Nanobody substitutions against a SnoaL-like protein

An arginine sits on one helix of a SnoaL-like domain-containing protein from Hyphomicrobiales, a long, positively charged side chain among greasy valines and a leucine. This protein is our target, and the binder is a nanobody. Every structure here is computed, and every verdict on binding is a prediction drawn from a modelled interface, with nothing measured.

Target sequence: MDLPDIVNMYFDADSCNDTDALSETFAPDAVVEDEGARHQGVVAILRWWVAAKKAASYVAEPLESTVDGDKALVRAKVSGRFPGSPVTLTYSFTIKDGRIARLEIQ

Starting nanobody: QWQLVESGGGLVQAGGSLRLSCTASGFEARIDIMGWYRQTAGNEREWVAVILRGWLTFYADSVKGRFTISRDNAKNTVYLQMNSLKPEDTAVYYCAAWNLLLDINSWGQGTPVTVSS

Predicted complex (target, then binder):
Amino acid sequence: MDLPDIVNMYFDADSCNDTDALSETFAPDAVVEDEGARHQGVVAILRWWVAAKKAASYVAEPLESTVDGDKALVRAKVSGRFPGSPVTLTYSFTIKDGRIARLEIQ
Amino acid sequence: QWQLVESGGGLVQAGGSLRLSCTASGFEARIDIMGWYRQTAGNEREWVAVILRGWLTFYADSVKGRFTISRDNAKNTVYLQMNSLKPEDTAVYYCAAWNLLLDINSWGQGTPVTVSS
């Protein structure tokens, strides 16, 4: 599976629980939308990500991807300590200047 | 929660420099992120700069190249070196600190900075 470099860096940081590496994948004013909530800026995104790791101890495994221009859609198997695990979620990345400008998880 | 005490604000002419500092005390949790925000009258508080425990830094575009954030983890202190100041940098500057795992944060009371033309 061929992922854009920045998307591959996101999933590598996520799998290693590496907060610094994760923050480097995002633009400073990036937005994450997950579960109907919006997290804008690096501080809010890190708070969201750490809270999700703490709550669910999840592991996200990319299964397939579609890349179209500045967008990448990645279907990932997400397993962890939550009802209905494992689940397949779609990560929709918007990439600008080599950084994630927007991530939506559905 | 931490008590955050800012210092170093004041009046300065355009082109000048100021150094802000902020010390966190009164709480035993690790500080993962420290940062500076600013607010002008009638506007929302806006992000200026943040620094992570691993010294990774992020800056707003409007201050990049002019402002430098640093921290001293042993003293729970964050600094903002503000160079080449412009009248549009006039604001109340707020220090903030976060513990990510406990999902807690604190804000300082703010230190006014006025840059005259």

Residues are numbered sequentially along each chain, without an antibody scheme, and the nanobody's binding loops are CDR1, CDR2 and CDR3. Each candidate makes substitutions in the incumbent, the best nanobody so far, and is compared with it. The starting design has no reliable placement on the target, so its contacts are unknown.

1. Q: I need a binder at least as good as the incumbent. Does L52Y, in CDR2, clear that bar? A: No, it is predicted to fall short. The candidate has no dependable pose either, so it is only a guess that tyrosine's ring is too bulky here.

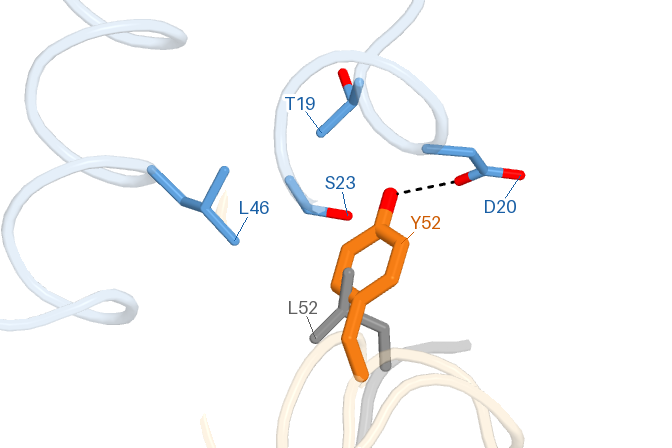
Binder L52Y, with the old side chain in gray, the new one in orange, and target T19, D20, S23 and L46 in blue. Only one of the repeated predictions is pictured each time, with dashes for its possible hydrogen bonds; the discussion ignores those that don't recur across predictions.

2. Q: How does predicted affinity change with V50F in CDR2 and L101E in CDR3? A: It falls. One substitution adds bulk and the other puts a charge in place of a greasy side chain, but their effects cannot be separated.

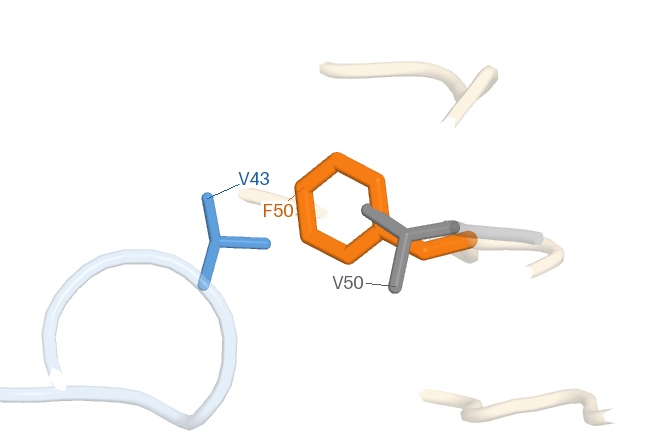
Binder V50F beside target V43.

3. Q: Does the nanobody bind better with W98Y, in CDR3? A: No, predicted binding is worse. The placement remains uncertain. Tyrosine is still aromatic, so the size or shape of tryptophan's double ring may matter.

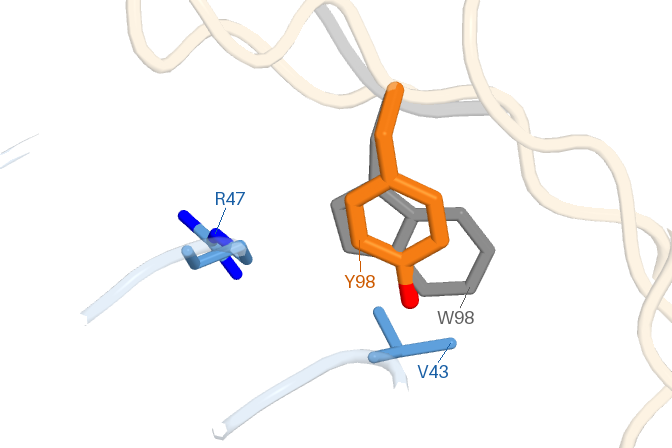
Binder W98Y with target V43 and R47.

4. Q: Is F58W, in CDR2, at least a match for the incumbent? A: No, it is predicted to bind less well. There are no trustworthy contacts to consult, though the larger ring may fit poorly where phenylalanine sits.

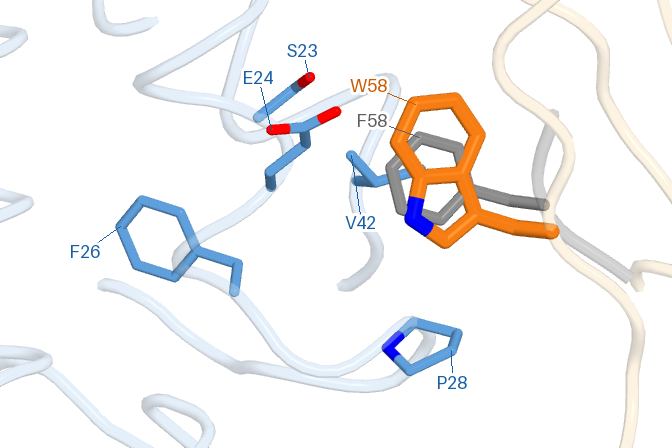
Binder F58W among target S23, E24, F26, P28 and V42.

5. Q: What does L52W do to predicted affinity? A: It lowers it. The pose is still unsettled, but two large aromatics have now lost to leucine, which suggests limited room at this position.

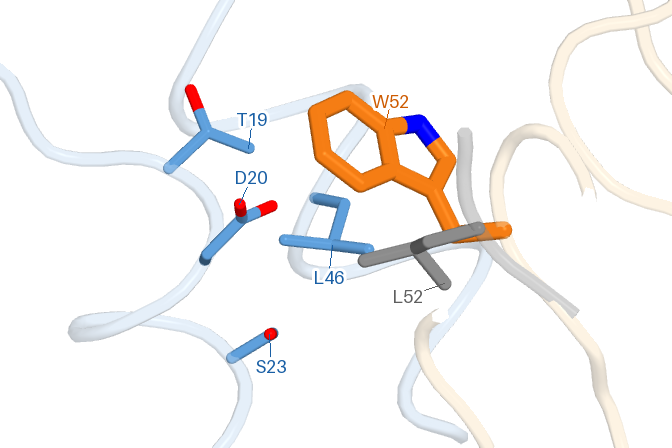
Binder L52W with target T19, D20, S23 and L46.

6. Q: Does W98K improve binding? A: No, the modelled binding is worse, again without a reliable pose. A flexible, charged lysine is plausibly a poor stand-in for a broad hydrophobic ring.

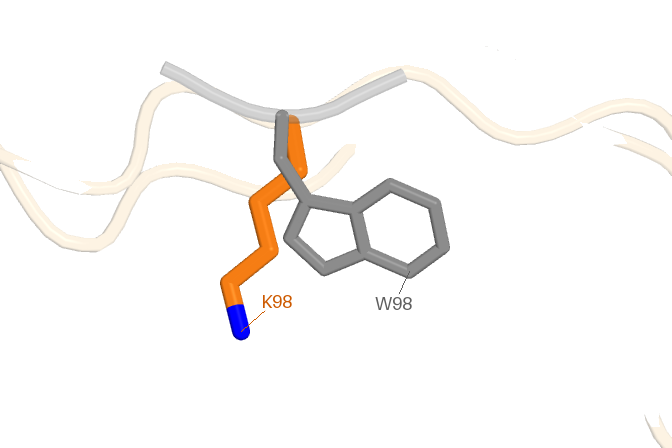
Binder W98K, with the old binder laid onto the new pose and no target residue close enough to draw.

7. Q: Does a candidate with both L52T and W98D meet the incumbent's standard? A: No, the prediction puts it below. No contacts can be assigned. The earlier losses at binder position 98 make W98D a suspect, but this pair does not isolate it.

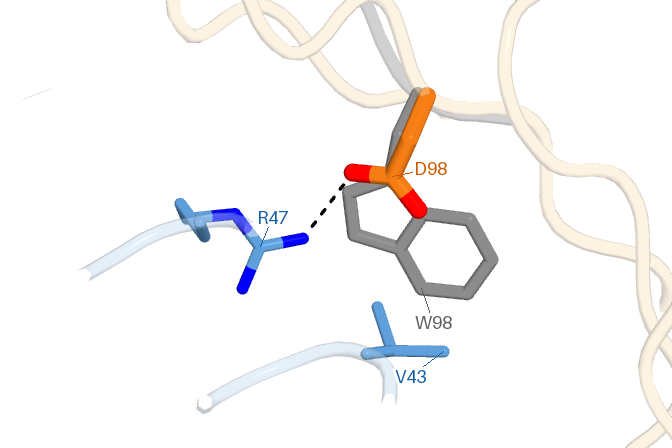
Binder W98D with target V43 and R47.

8. Q: How does predicted affinity respond to L52S? A: It holds about steady, and the starting design stays the incumbent. The placement is still unclear, but small, polar serine does about as well as leucine, so greasy bulk seems unnecessary here.

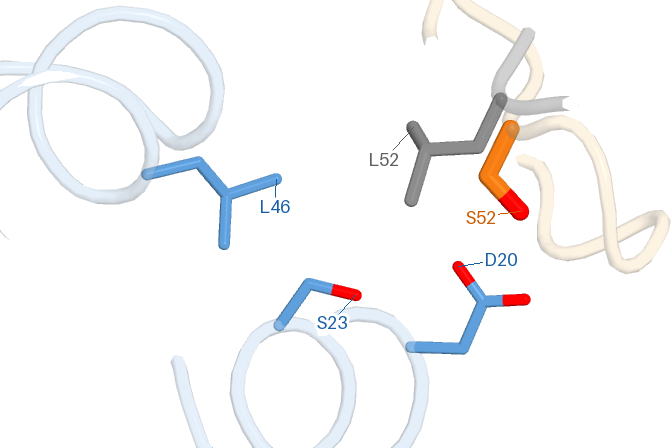
Binder L52S with target D20, S23 and L46.

9. Q: Is binding better with F58N in CDR2 and D103W in CDR3? A: No, it is predicted to be worse. One loop loses an aromatic ring while the other trades a negative charge for one. With no settled pose, either could be responsible.

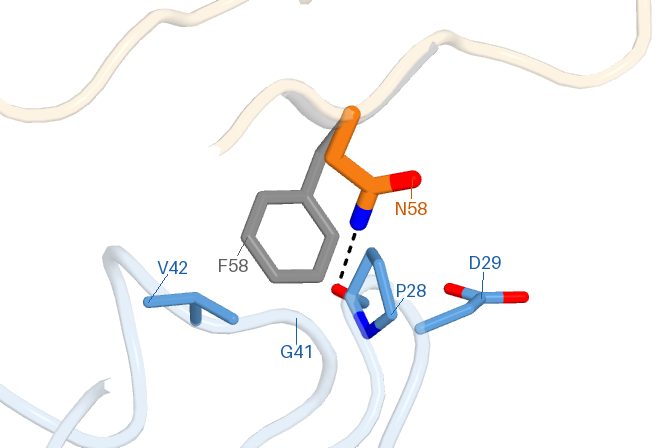
Binder F58N with target P28, D29, G41 and V42, the old binder laid onto the new pose.

10. Q: Can L100M, in CDR3, equal or beat the incumbent? A: No, its computed binding falls short. Leucine's branched shape may suit the position better than methionine's flexible chain, though the pose is too uncertain to show why.

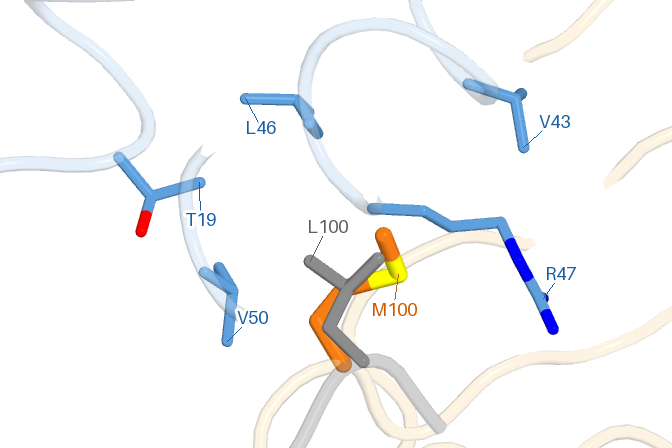
Binder L100M among target T19, V43, L46, R47 and V50.

11. Q: What happens to predicted affinity with E28D in CDR1 and L52T in CDR2? A: It rises, and both substitutions pass into a new incumbent. The nanobody now has a credible pose, in which its T52 grazes target D20 and S23 and its D28 makes no consistent contact. A small hydroxyl side chain plausibly suits that polar patch, but neither substitution is tested alone, so the credit stays with the pair.

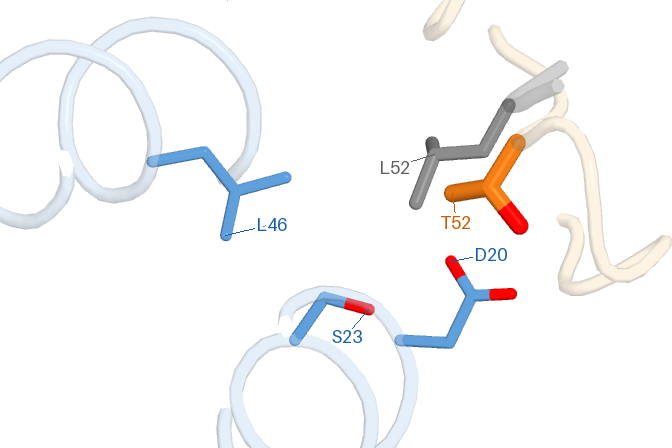
Binder L52T with target D20, S23 and L46.

12. Q: Binder W55, in CDR2, has no stable contact with the target. Does W55G make a better binder? A: Yes, it is predicted to, and it becomes the incumbent. G55 just brushes target D20, while binder V50 loses its packing against target V43. These contacts do not explain the gain, though glycine may let the loop turn more comfortably.

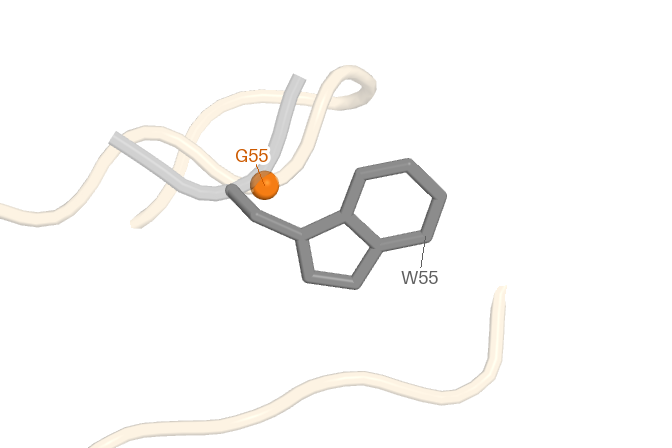
Binder W55G, with no target residue near enough to draw.

13. Q: Binder W98 rests against target V43. Does W98F keep up with the incumbent? A: No, predicted binding falls short. F98 still meets V43, but contacts shift along CDR3. The binder's N105 and the backbone of its I104 gain hydrogen bonds to target R47, while its L101 gains packing on target V50 and loses a backbone hydrogen bond to target K54. Tryptophan may hold the loop in a better arrangement, which would fit the losses with every other replacement.

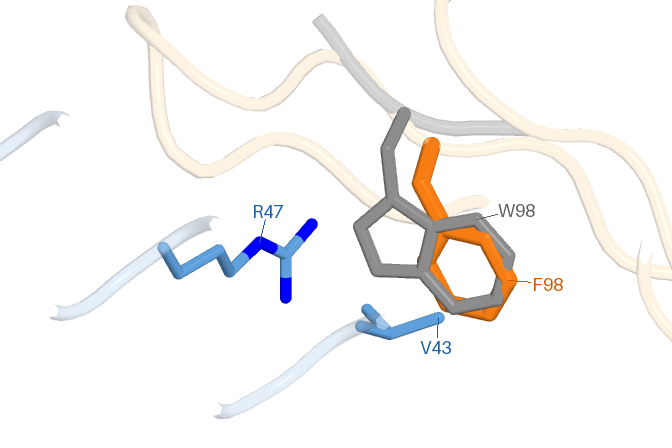
Binder W98F with target V43 and R47.

14. Q: Binder Y59, in CDR2, only skims target P28. How does Y59Q affect predicted affinity? A: It stays about level, and the substitution is not kept. Q59 skims P28 too, and binder V50 regains its contact with target V43. So marginal a position probably contributes little with either side chain.

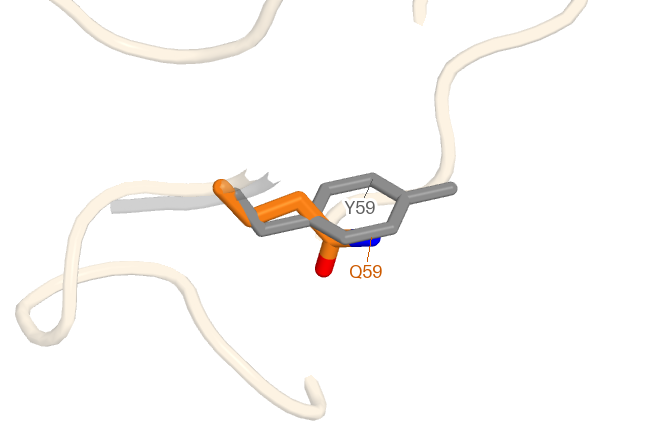
Binder Y59Q, with no target residue within drawing range.

15. Q: Binder F58 lies against target S23, P28 and V42. Does F58H bind better? A: No, the prediction is far worse. H58 keeps only the contact with V42. Histidine is probably too small and polar to cover this patch, and since tryptophan also loses in the starting design, phenylalanine looks like the closest fit.

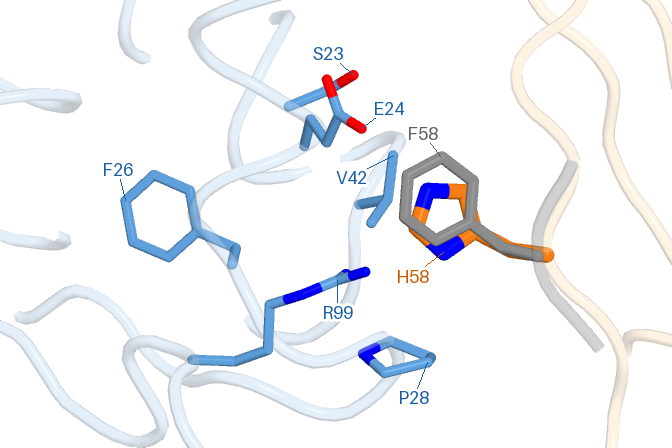
Binder F58H with target S23, E24, F26, P28, V42 and R99.

16. Q: In CDR2, T52 now hydrogen-bonds to target D20, and L56 leans on target S23 and E24. Does T52H with L56E clear the incumbent's bar? A: No, it is predicted to fall far short, and the pose becomes unreliable. Histidine may crowd position 52, as the other rings seem to, and glutamate may be repelled by the acidic D20 and E24. Either or both could be at fault.

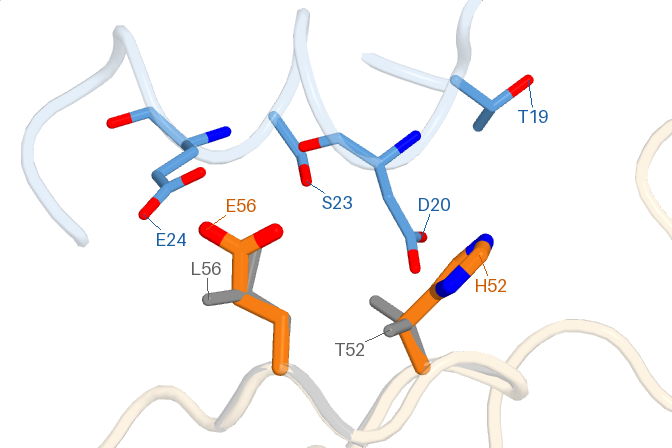
Binder L56E and T52H with target T19, D20, S23 and E24, the variant laid onto the earlier design's pose.

17. Q: Binder L100 nestles against target L46, R47 and V50. Where does L100Y take predicted affinity? A: Sharply down. The candidate has no convincing placement on the target. Taken with the earlier methionine result, this suggests that the helix surface prefers leucine's compact, branched shape to longer side chains.

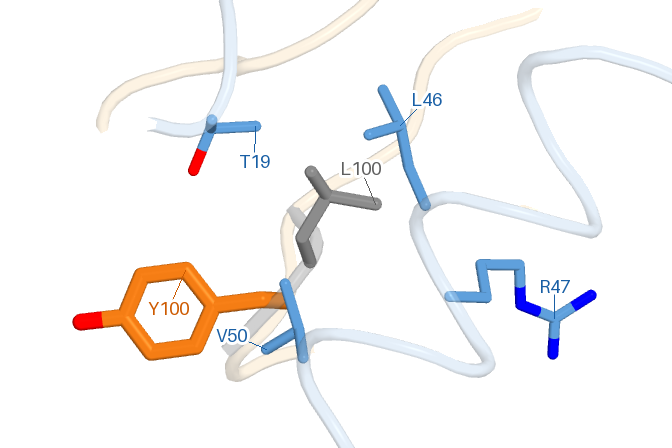
Binder L100Y with target T19, L46, R47 and V50, the variant laid onto the earlier design's pose.

18. Q: Binder I33, in CDR1, touches target V43 and L46. Does I33L strengthen binding? A: No, binding is predicted to weaken. L33 touches the same two residues, and binder V50 picks up target V43, so the contacts do not account for the loss. Isoleucine's branching next to the backbone may simply fit better.

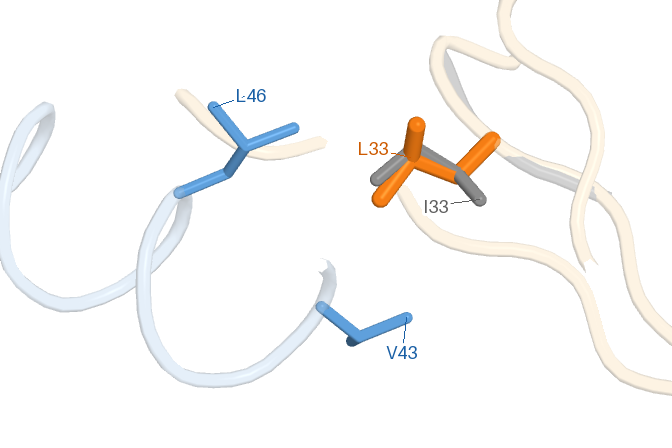
Binder I33L with target V43 and L46.

19. Q: Binder L56 sits against target S23 and E24. Is L56V at least as good as the incumbent? A: Yes, it is predicted to surpass it by a wide margin, and it takes over. V56 keeps the contact with target E24 and trades S23 for D20. The shorter, still uncharged side chain may let CDR2 settle more snugly against this acidic stretch of helix.

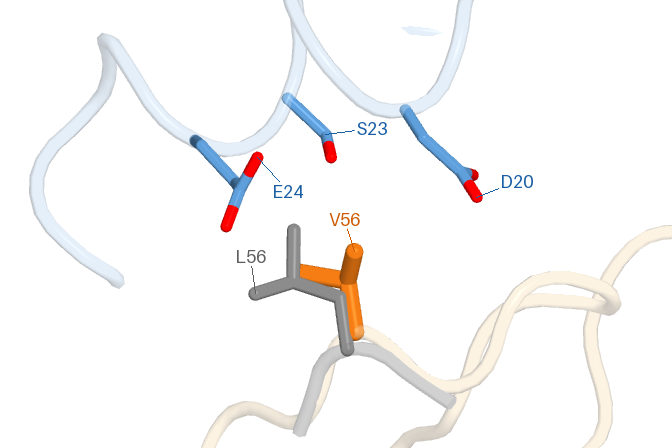
Binder L56V with target D20, S23 and E24.

The best design overall is candidate 19, which carries E28D, L52T, W55G and L56V. Its interface is modelled with confidence, and it is predicted to bind far better than the start.

Final nanobody: QWQLVESGGGLVQAGGSLRLSCTASGFDARIDIMGWYRQTAGNEREWVAVITRGGVTFYADSVKGRFTISRDNAKNTVYLQMNSLKPEDTAVYYCAAWNLLLDINSWGQGTPVTVSS

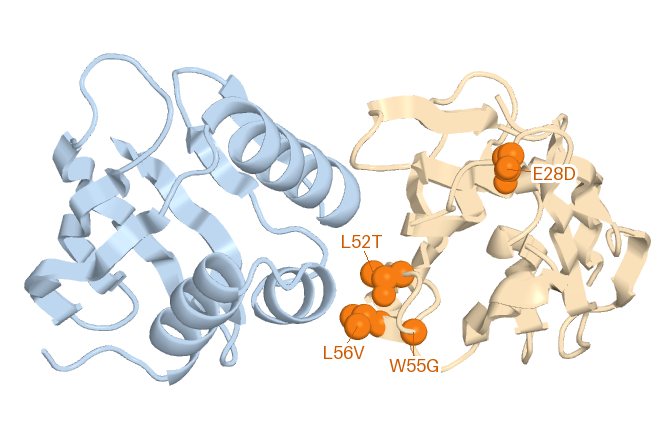
The whole final complex, with the target in pale blue, the binder in pale orange and the side chains that differ from the start as orange spheres.

So what does this target want? Around its D20, S23 and E24, the predictions favor small, uncharged residues in CDR2. Binder T52 and the backbone of G54 hydrogen-bond to target D20, V56 packs alongside, and glycine is preferred to tryptophan at position 55.

On the target's hydrophobic surface, the predictions favor nonpolar side chains of particular shapes. Binder F58 covers target S23, P28 and V42, with the framework's W47 also on P28. Binder I33, V50 and W98 gather on target V43, and I33 reaches L46 too. Binder L100 fits against target L46, R47 and V50. Nearby, binder D103 forms a salt bridge with target R47, and binder L101 meets target K54 through packing and a backbone hydrogen bond, though neither binder position is varied alone.

The predictions argue against rings at binder position 52 and, less certainly, an acid at 56. They also favor keeping I33, F58, W98 and L100, where even conservative substitutions lower the computed affinity.